Side-chain swaps in a minibinder designed against RatA

The starting design is a 94-residue minibinder, modelled with its beta strands lying against those of RatA, the ribosome-associated toxin of an Actinomycetospora RatAB toxin-antitoxin module. The target chain shown may be one domain of that protein.

Target sequence: MPDVTSSTVVPADAETAWRVVRDFDGLPAWHPGISASELEGDARADQVGAVRRLTLGDGGVVRESLVALDDRERRLTYAILDSPFPVRDYRSTIRVLPVTSSGECVVTWSVLFDCDLDEAERLSTLFGRDVFGTGLSGLVTYLSPAP

Starting binder sequence: SIEEDVEEIEREEDIVVYRLKRFLLVVHGKKRTVKEDGEVKIEYEAQIEVFDLEGKEPREVLKERFFDKADSLDDFIDKKIKLVKRVVDENDGN

Modelled complex:
Amino acid sequence: MPDVTSSTVVPADAETAWRVVRDFDGLPAWHPGISASELEGDARADQVGAVRRLTLGDGGVVRESLVALDDRERRLTYAILDSPFPVRDYRSTIRVLPVTSSGECVVTWSVLFDCDLDEAERLSTLFGRDVFGTGLSGLVTYLSPAP
Amino acid sequence: SIEEDVEEIEREEDIVVYRLKRFLLVVHGKKRTVKEDGEVKIEYEAQIEVFDLEGKEPREVLKERFFDKADSLDDFIDKKIKLVKRVVDENDGN
């Protein structure tokens, strides 16, 4: 069962970064690989069980449910309901940790998932580098102060 | 001094963040229980990511996974941080 984590340092305090990260429907604003997001039904973006329908840059569609949102711990967990990726039991968490001395924070994005053995290395790279790494880099740019 | 203090600045469950000069080290620690010859043993894994904060954007300069036996997760992480510090110091002193 692959276990993948990527992190970045963000040049914003934890609460500022968390306000962005916690918006379950806001992924396209900062993740360059996501072209659109919409919530299904009447759910709010902070409602457990809300489903976001993501359109990827290549036109692929991913449907994900919000499993947990913890504002105290700055932690958001979601699961894939439907996607073009050959994964099972995909559960991912984003966490925002303060770096109290510098006005920065650390954002970590992790996942556990099941898949066929021959896909494990490819999917681990896809999520760790191409999804999490690219997304976290976009978050850094989005939250960077203007000159 | 060849050894500089590594300062722990944040800790939440399995994640610990350290400061070393201009670098920030993000450590994810995990404990695994394994059976060996019918006996239960504890093994540890840590992923350490090192970010160079000099410049406009943070730059990841190291991402390594370590795996070994230890008396505790904290003891394991401390040992691996010392290894990473040595590598960082050697490359920073150019």

Binder Ile9, Glu10, Ile15, Val17, Leu24 and Val26 cover a largely nonpolar patch that includes target Leu97, Val99 and Val106. Binder His28, Lys30, Gln47, Glu49 and Phe51 follow the target's N-terminal strand from Asp3 to Val9, while acidic binder residues 12 to 14 pair with target Arg74, Arg75 and Arg95.

All structures and outcomes here are computed, so each verdict reflects a prediction and not a laboratory measurement. Every swap is in the binder, and each trial is made from and compared with the working design, the best one so far.

Trial 1 changes Gln47 to Glu and Glu49 to Asp, and predicted binding is reduced. Gln47 had hydrogen-bonded to the backbone of target Thr5, whereas Glu47 finds no lasting partner. Asp49, one carbon shorter than Glu, loses the hydrogen bonds to target Ser7 and only grazes it. Looser contact along this strand may be the cost, and the starting design stays in place.

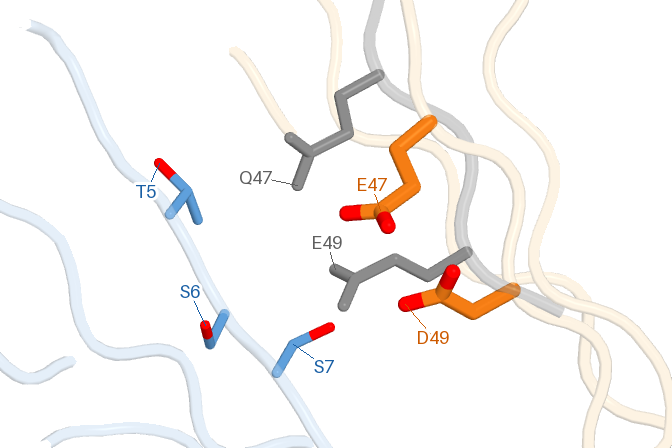
Glu49 to Asp and Gln47 to Glu beside target Thr5, Ser6 and Ser7, with old side chains gray, new ones orange and target residues blue. These views use one predicted model apiece and draw its polar contacts as dashes; a bond that most other predictions lack is treated as absent in the text.

In trial 2, Glu10 to Phe and Lys56 to Arg raise computed binding. Glu10 had rested on target Leu97 and Pro98, and the phenyl ring covers both and extends to Val99. A ring plausibly suits this nonpolar surface better than a carboxylate, which prefers water. Arg56 also reaches target Pro147, where Lys had no steady contact, so either swap may contribute. Both enter the working design.

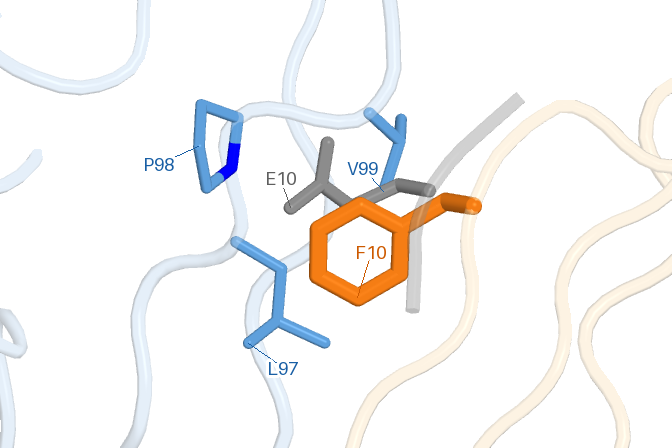
Glu10 to Phe with target Leu97, Pro98 and Val99.

Trial 3 combines Ile9 to Val, Glu13 to Thr, Ile15 to Val and Phe51 to Asp. Predicted binding falls sharply, and the binder can no longer be placed reliably. Glu13 had formed salt bridges with target Arg75 and Arg95, Ile15 had lain on target Leu97 and Thr108, and Phe51 on target Thr8 and Val9. Putting a charge where that ring sat is a likely, though unisolated, cause. The swaps are dropped.

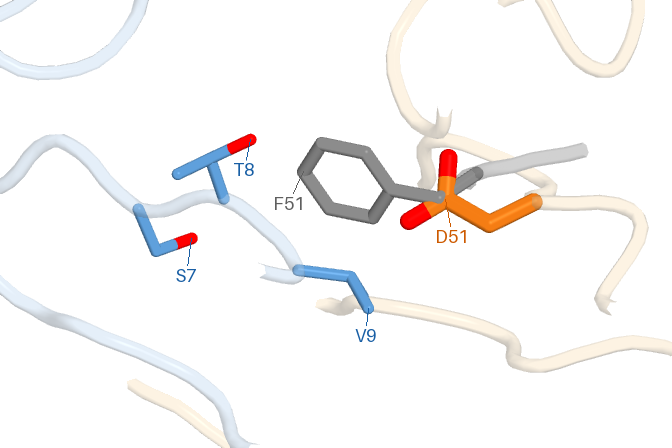
Phe51 to Asp with target Ser7, Thr8 and Val9.

With Ile9 to Val and Glu57 to Ile in trial 4, computed binding goes down. Position 9 is at the fringe of the interface before and after. Glu57 had leaned on target Val140 and hydrogen-bonded to target Ser144, while Ile, with no polar group, only brushes them. Binder Phe10 and Val17 also slip off target Val99. Which loss matters is unclear, and the working design is retained.

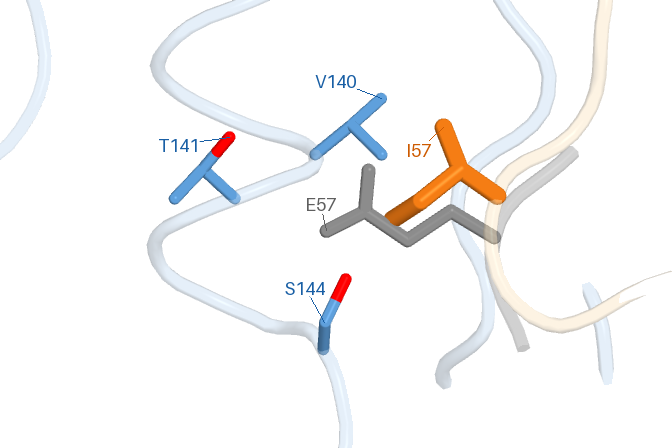
Glu57 to Ile with target Val140, Thr141 and Ser144.

Trial 5 makes Ile9 to Pro, Val26 to Phe, Phe51 to Tyr and Arg56 to Leu, and predicted binding is greatly reduced. No dependable complex emerges. Proline removes a backbone hydrogen-bond donor from a strand, and a ring at 26 may crowd target Val106, against which Val had fitted. The contacts of positions 51 and 56 with target Val9 and Pro147 are also at stake. None of the swaps is kept.

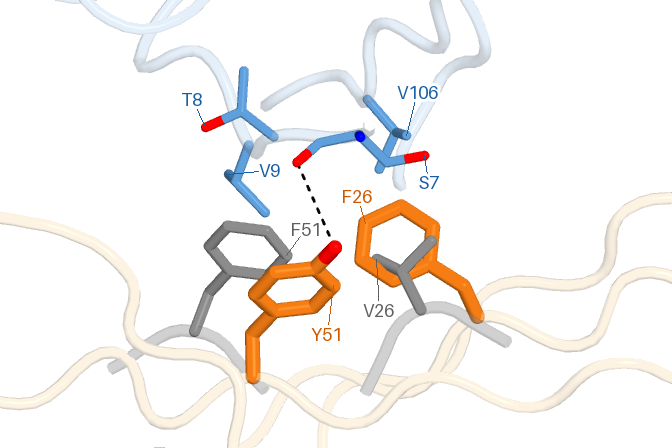
Val26 to Phe and Phe51 to Tyr with target Ser7, Thr8, Val9 and Val106.

Phe10 to Glu, His28 to Lys, Lys30 to Phe and Gln47 to Glu make up trial 6, in which computed binding drops steeply. The docking becomes uncertain and the variant is discarded. His28 had sat against target Thr5 and Thr108 and hydrogen-bonded to Ser7, a fit that flexible Lys may not reproduce. Phe30 cannot form the salt bridge with target Asp3, and the ring over target Leu97 is gone too.

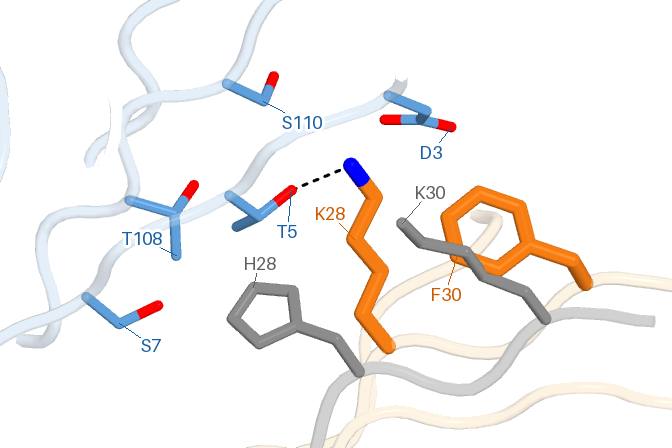
His28 to Lys and Lys30 to Phe with target Asp3, Thr5, Ser7, Thr108 and Ser110.

Trial 7 introduces Ile9 to Leu, Gln47 to Leu, Glu49 to Leu and Glu57 to Arg, leaving predicted binding essentially unchanged. Leu47 and Leu49 give up the hydrogen bonds to target Thr5 and Ser7, although Leu49 still lies against Ser7. Leu9 settles on target Val99, and Arg57 trades target Val140 and Ser144 for a hydrogen bond to Thr141. The lost bonds thus seem dispensable or compensated. The working design stands.

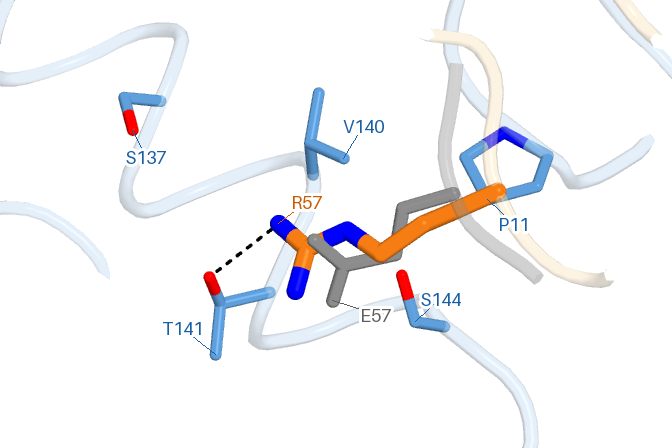
Glu57 to Arg with target Pro11, Ser137, Val140, Thr141 and Ser144.

In trial 8, Phe10 to Val, Ile15 to Asn, Val26 to Thr and Pro58 to Thr lower computed binding by a wide margin. The binder has no convincing position, and the set is rejected. Each swap shrinks a nonpolar side chain or adds a polar group, where the old residues had covered target Leu97, Val106, Val9 and Pro11. Losing so much hydrophobic contact at once is a reasonable explanation.

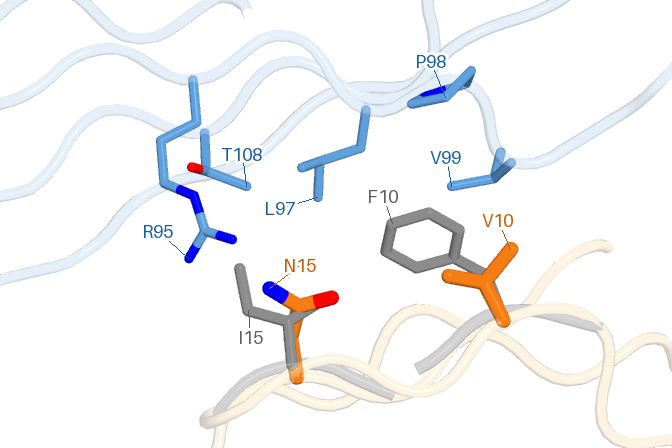
Phe10 to Val and Ile15 to Asn, laid onto the earlier design's pose, with target Arg95, Leu97, Pro98, Val99 and Thr108.

Trial 9 pairs Glu13 to Gln with Arg56 to Met, and predicted binding is much reduced. Neutral Gln13 loses the salt bridges to target Arg75 and Arg95, though binder Glu12 picks up Arg75. Met56 leaves target Pro147, and neighboring binder Glu57 loses its hydrogen bond to target Ser144. Both swaps remove a charge, but their effects cannot be separated, and neither is adopted.

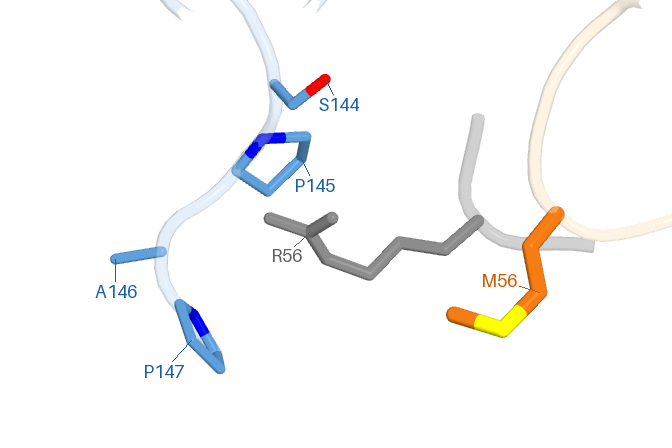
Arg56 to Met with target Ser144, Pro145, Ala146 and Pro147.

Trial 10 brings Glu13 to Asp, Val17 to Phe, Gln47 to Ile and Pro58 to Glu. Computed binding goes far down. Asp13 keeps both salt bridges, and Phe17 spreads from target Val99 onto Leu97 and Val106, but binder Phe10 loses target Pro98 and Val99, suggesting that the two rings compete. Glu58 abandons target Val9 and Pro11, and Ile47 cannot hydrogen-bond to target Thr5. The working design is unaltered.

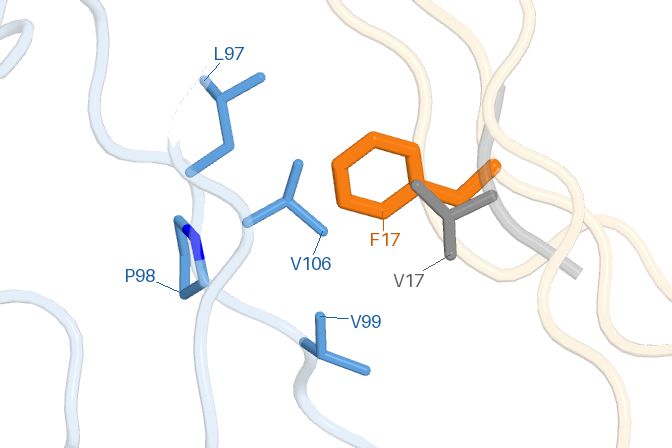
Val17 to Phe with target Leu97, Pro98, Val99 and Val106.

Val26 to Trp, Gln47 to Thr, Phe51 to Glu and Pro58 to Phe, in trial 11, cause a large fall in predicted binding. No trustworthy arrangement is found. Large rings replace the compact residues facing target Val106 and Pro11, and a carboxylate replaces the ring on target Val9. Crowding and an ill-placed charge could both contribute, and the swaps are set aside.

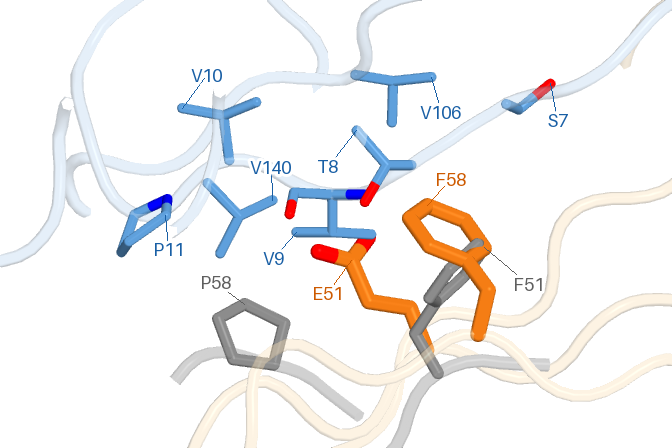
Phe51 to Glu and Pro58 to Phe, laid onto the earlier design's pose, with target Ser7 to Pro11, Val106 and Val140.

Trial 12 changes Phe10 to Tyr and Glu57 to Arg, and predicted binding stays about level. Tyr10 holds target Leu97 and Pro98 but not Val99. Arg57 keeps target Val140 and hydrogen-bonds to Ser137 and Thr141 instead of Ser144, while binder His28 loses its bond to target Ser7. Gains and losses may cancel, and the working design continues as before.

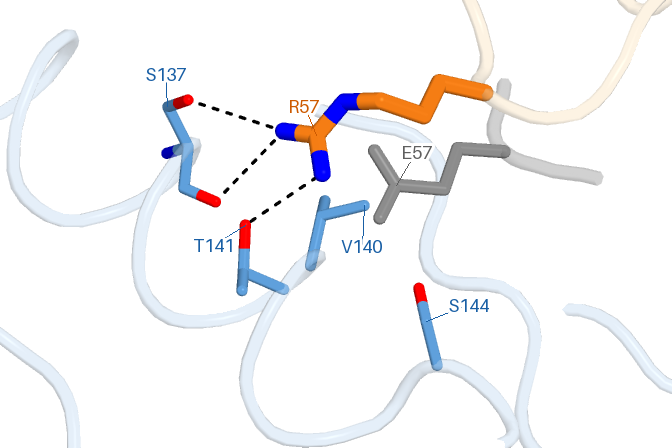
Glu57 to Arg with target Ser137, Val140, Thr141 and Ser144.

In trial 13, Leu24 to Trp, His28 to Tyr, Gln47 to Asn and Phe51 to Thr reduce computed binding severely. The modelled complex is too uncertain to read, and nothing is carried forward. All four old residues had met the target's N-terminal strand, at Thr5, Ser7, Thr8 or Val9. Enlarging two and shortening two probably spoils the match in shape.

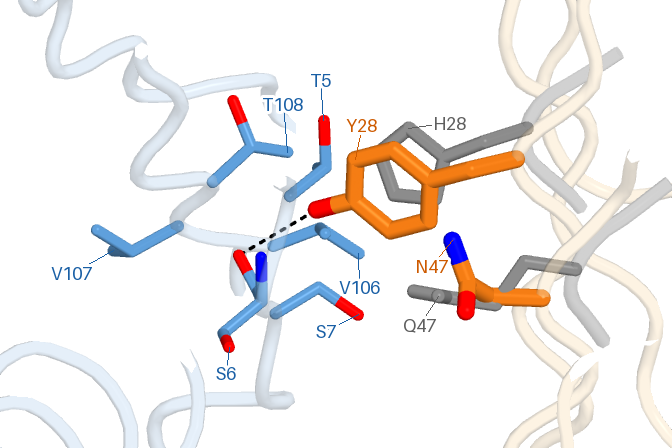
His28 to Tyr and Gln47 to Asn with target Thr5 to Ser7 and Val106 to Thr108.

Trial 14 applies Ile9 to Ser, Phe10 to Trp, Leu24 to Phe and Phe51 to Trp. Predicted binding is strongly reduced. Ser9 leaves the interface, yet the larger rings all gain contacts: Trp10 hydrogen-bonds to the backbone of target Pro98, Phe24 adds target Val99, Thr100 and Glu104, and Trp51 adds target Ser7. Binder Glu49 and Glu57 lose hydrogen bonds, but the contacts do not explain so large a drop. The variant is not kept.

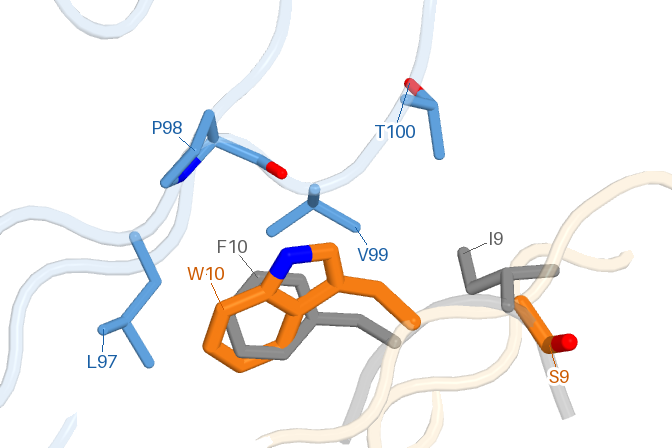
Phe10 to Trp and Ile9 to Ser with target Leu97, Pro98, Val99 and Thr100.

Trial 15 combines Ser1 to Gly, Ile9 to Val, Lys41 to Glu and Glu57 to Ile, and predicted binding is improved. Val9 now rests on target Thr100, while Ile57 again only skims target Val140 and Ser144. The same two swaps lowered computed binding in trial 4, so the difference lies with positions 1 and 41, neither of which has steady target contact. Their effect is presumably indirect. All four join the working design.

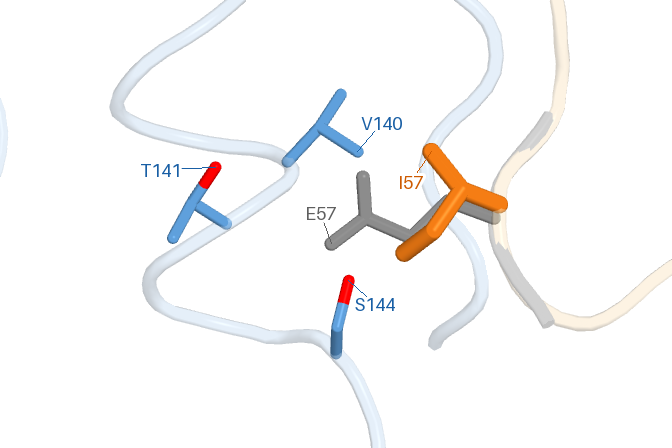
Glu57 to Ile with target Val140, Thr141 and Ser144.

With Ile15 to Thr, Val17 to Ile, Glu49 to Arg and Ile81 to Val in trial 16, computed binding goes up. Ile17, one carbon larger, meets target Val99 and Val106, which Val had only grazed, and may fill that space better. Arg49 lies along target Ser7 without the former hydrogen bonds. Thr15 withdraws from target Arg95, Leu97 and Thr108, and binder Glu13 loses its salt bridges, so those contacts appear inessential here. Position 81, in the helix, has no steady target contact. No swap is isolated, and all are carried forward.

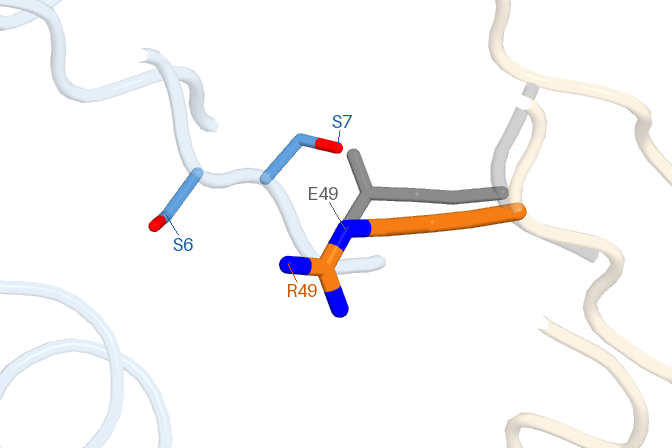
Glu49 to Arg with target Ser6 and Ser7.

Trial 17 makes Val26 to Met, His28 to Asp, Gln47 to Leu and Pro58 to Ile, and predicted binding falls a long way. The binder lacks a well-defined placement. Leu47 was tolerated in trial 7, which points toward the other three. Met may overfill the space at target Val106, Asp lacks the ring that met target Thr5, Ser7 and Thr108, and Ile may reshape the loop at target Val9 and Pro11. The working design is kept.

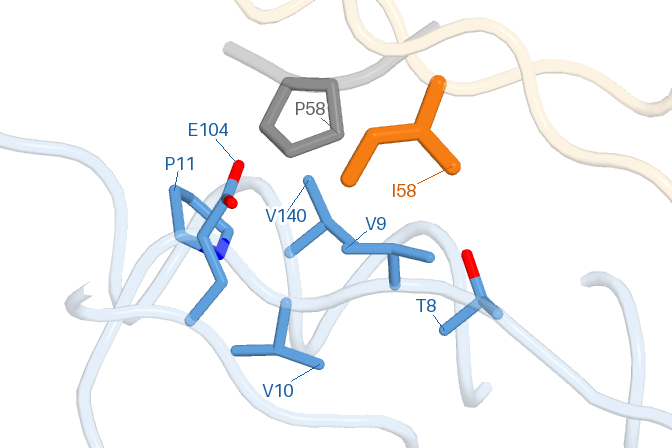
Pro58 to Ile with target Thr8 to Pro11, Glu104 and Val140.

In trial 18, Lys30 to Tyr, Phe51 to Val, Arg56 to Lys and Ile57 to Glu bring a large decline in computed binding. Again no reliable complex forms in the model. Positions 56 and 57, near the target's C-terminal end, merely revert to their starting residues. Likelier causes are the loss of Lys30, which had hydrogen-bonded to the backbone of target Asp3, and of the ring covering target Thr8 and Val9. These swaps are discarded.

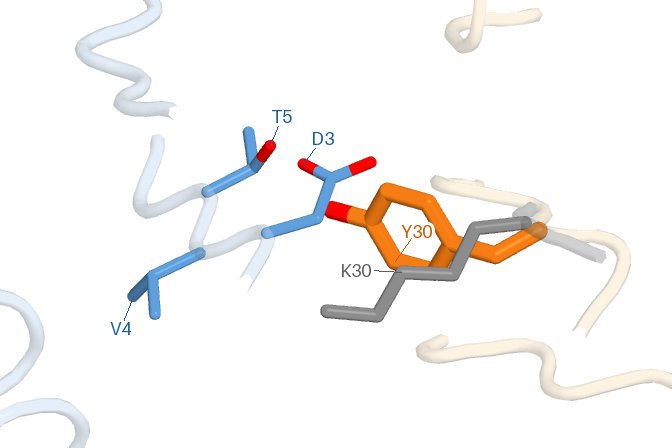
Lys30 to Tyr, laid onto the earlier design's pose, with target Asp3, Val4 and Thr5.

The best design overall is that of trial 16, which accumulates the swaps of trials 2, 15 and 16. Its predicted binding is far better than that of the start, and its interface is modelled with confidence.

Final binder sequence: GIEEDVEEVFREEDTVIYRLKRFLLVVHGKKRTVKEDGEVEIEYEAQIRVFDLEGRIPREVLKERFFDKADSLDDFIDKKVKLVKRVVDENDGN

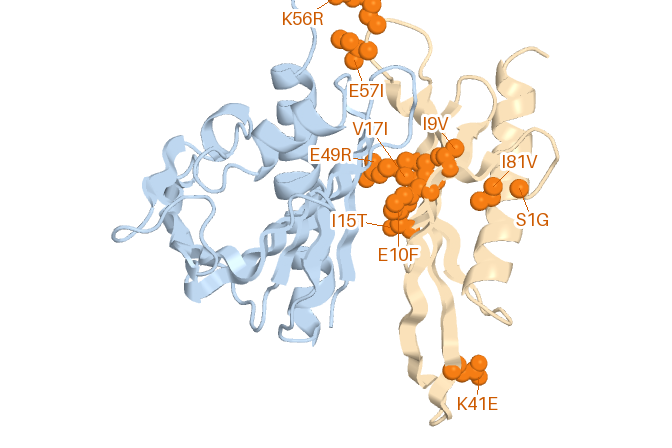
The whole final complex, with the target pale blue, the binder pale orange and side chains that differ from the start as orange spheres.

The predictions favor a binder that covers the target's nonpolar patch with well-sized side chains: Phe10 on Leu97 and Val99, Ile17 on Val99 and Val106, and Val26 on Val106. Along the target's N-terminal strand they favor Lys30 at Asp3, the His28 ring at Thr5 and Ser7, Phe51 on Thr8 and Val9, and Pro58 on Val9 and Pro11. Every variant altering binder position 26, 28, 30, 51 or 58 fares far worse, though always alongside other swaps. The same holds for replacing Arg56.

Binder positions 47, 49 and 57 appear more forgiving, and contact with target Ser7 from position 49 seems to matter more than a hydrogen bond. The acidic 12 to 14 stretch stays paired with target Arg75 and Arg95, finally through Glu12. The predictions argue against charges on the nonpolar contacts and against crowding the sheet with larger rings, since added contacts alone do not ensure better computed binding.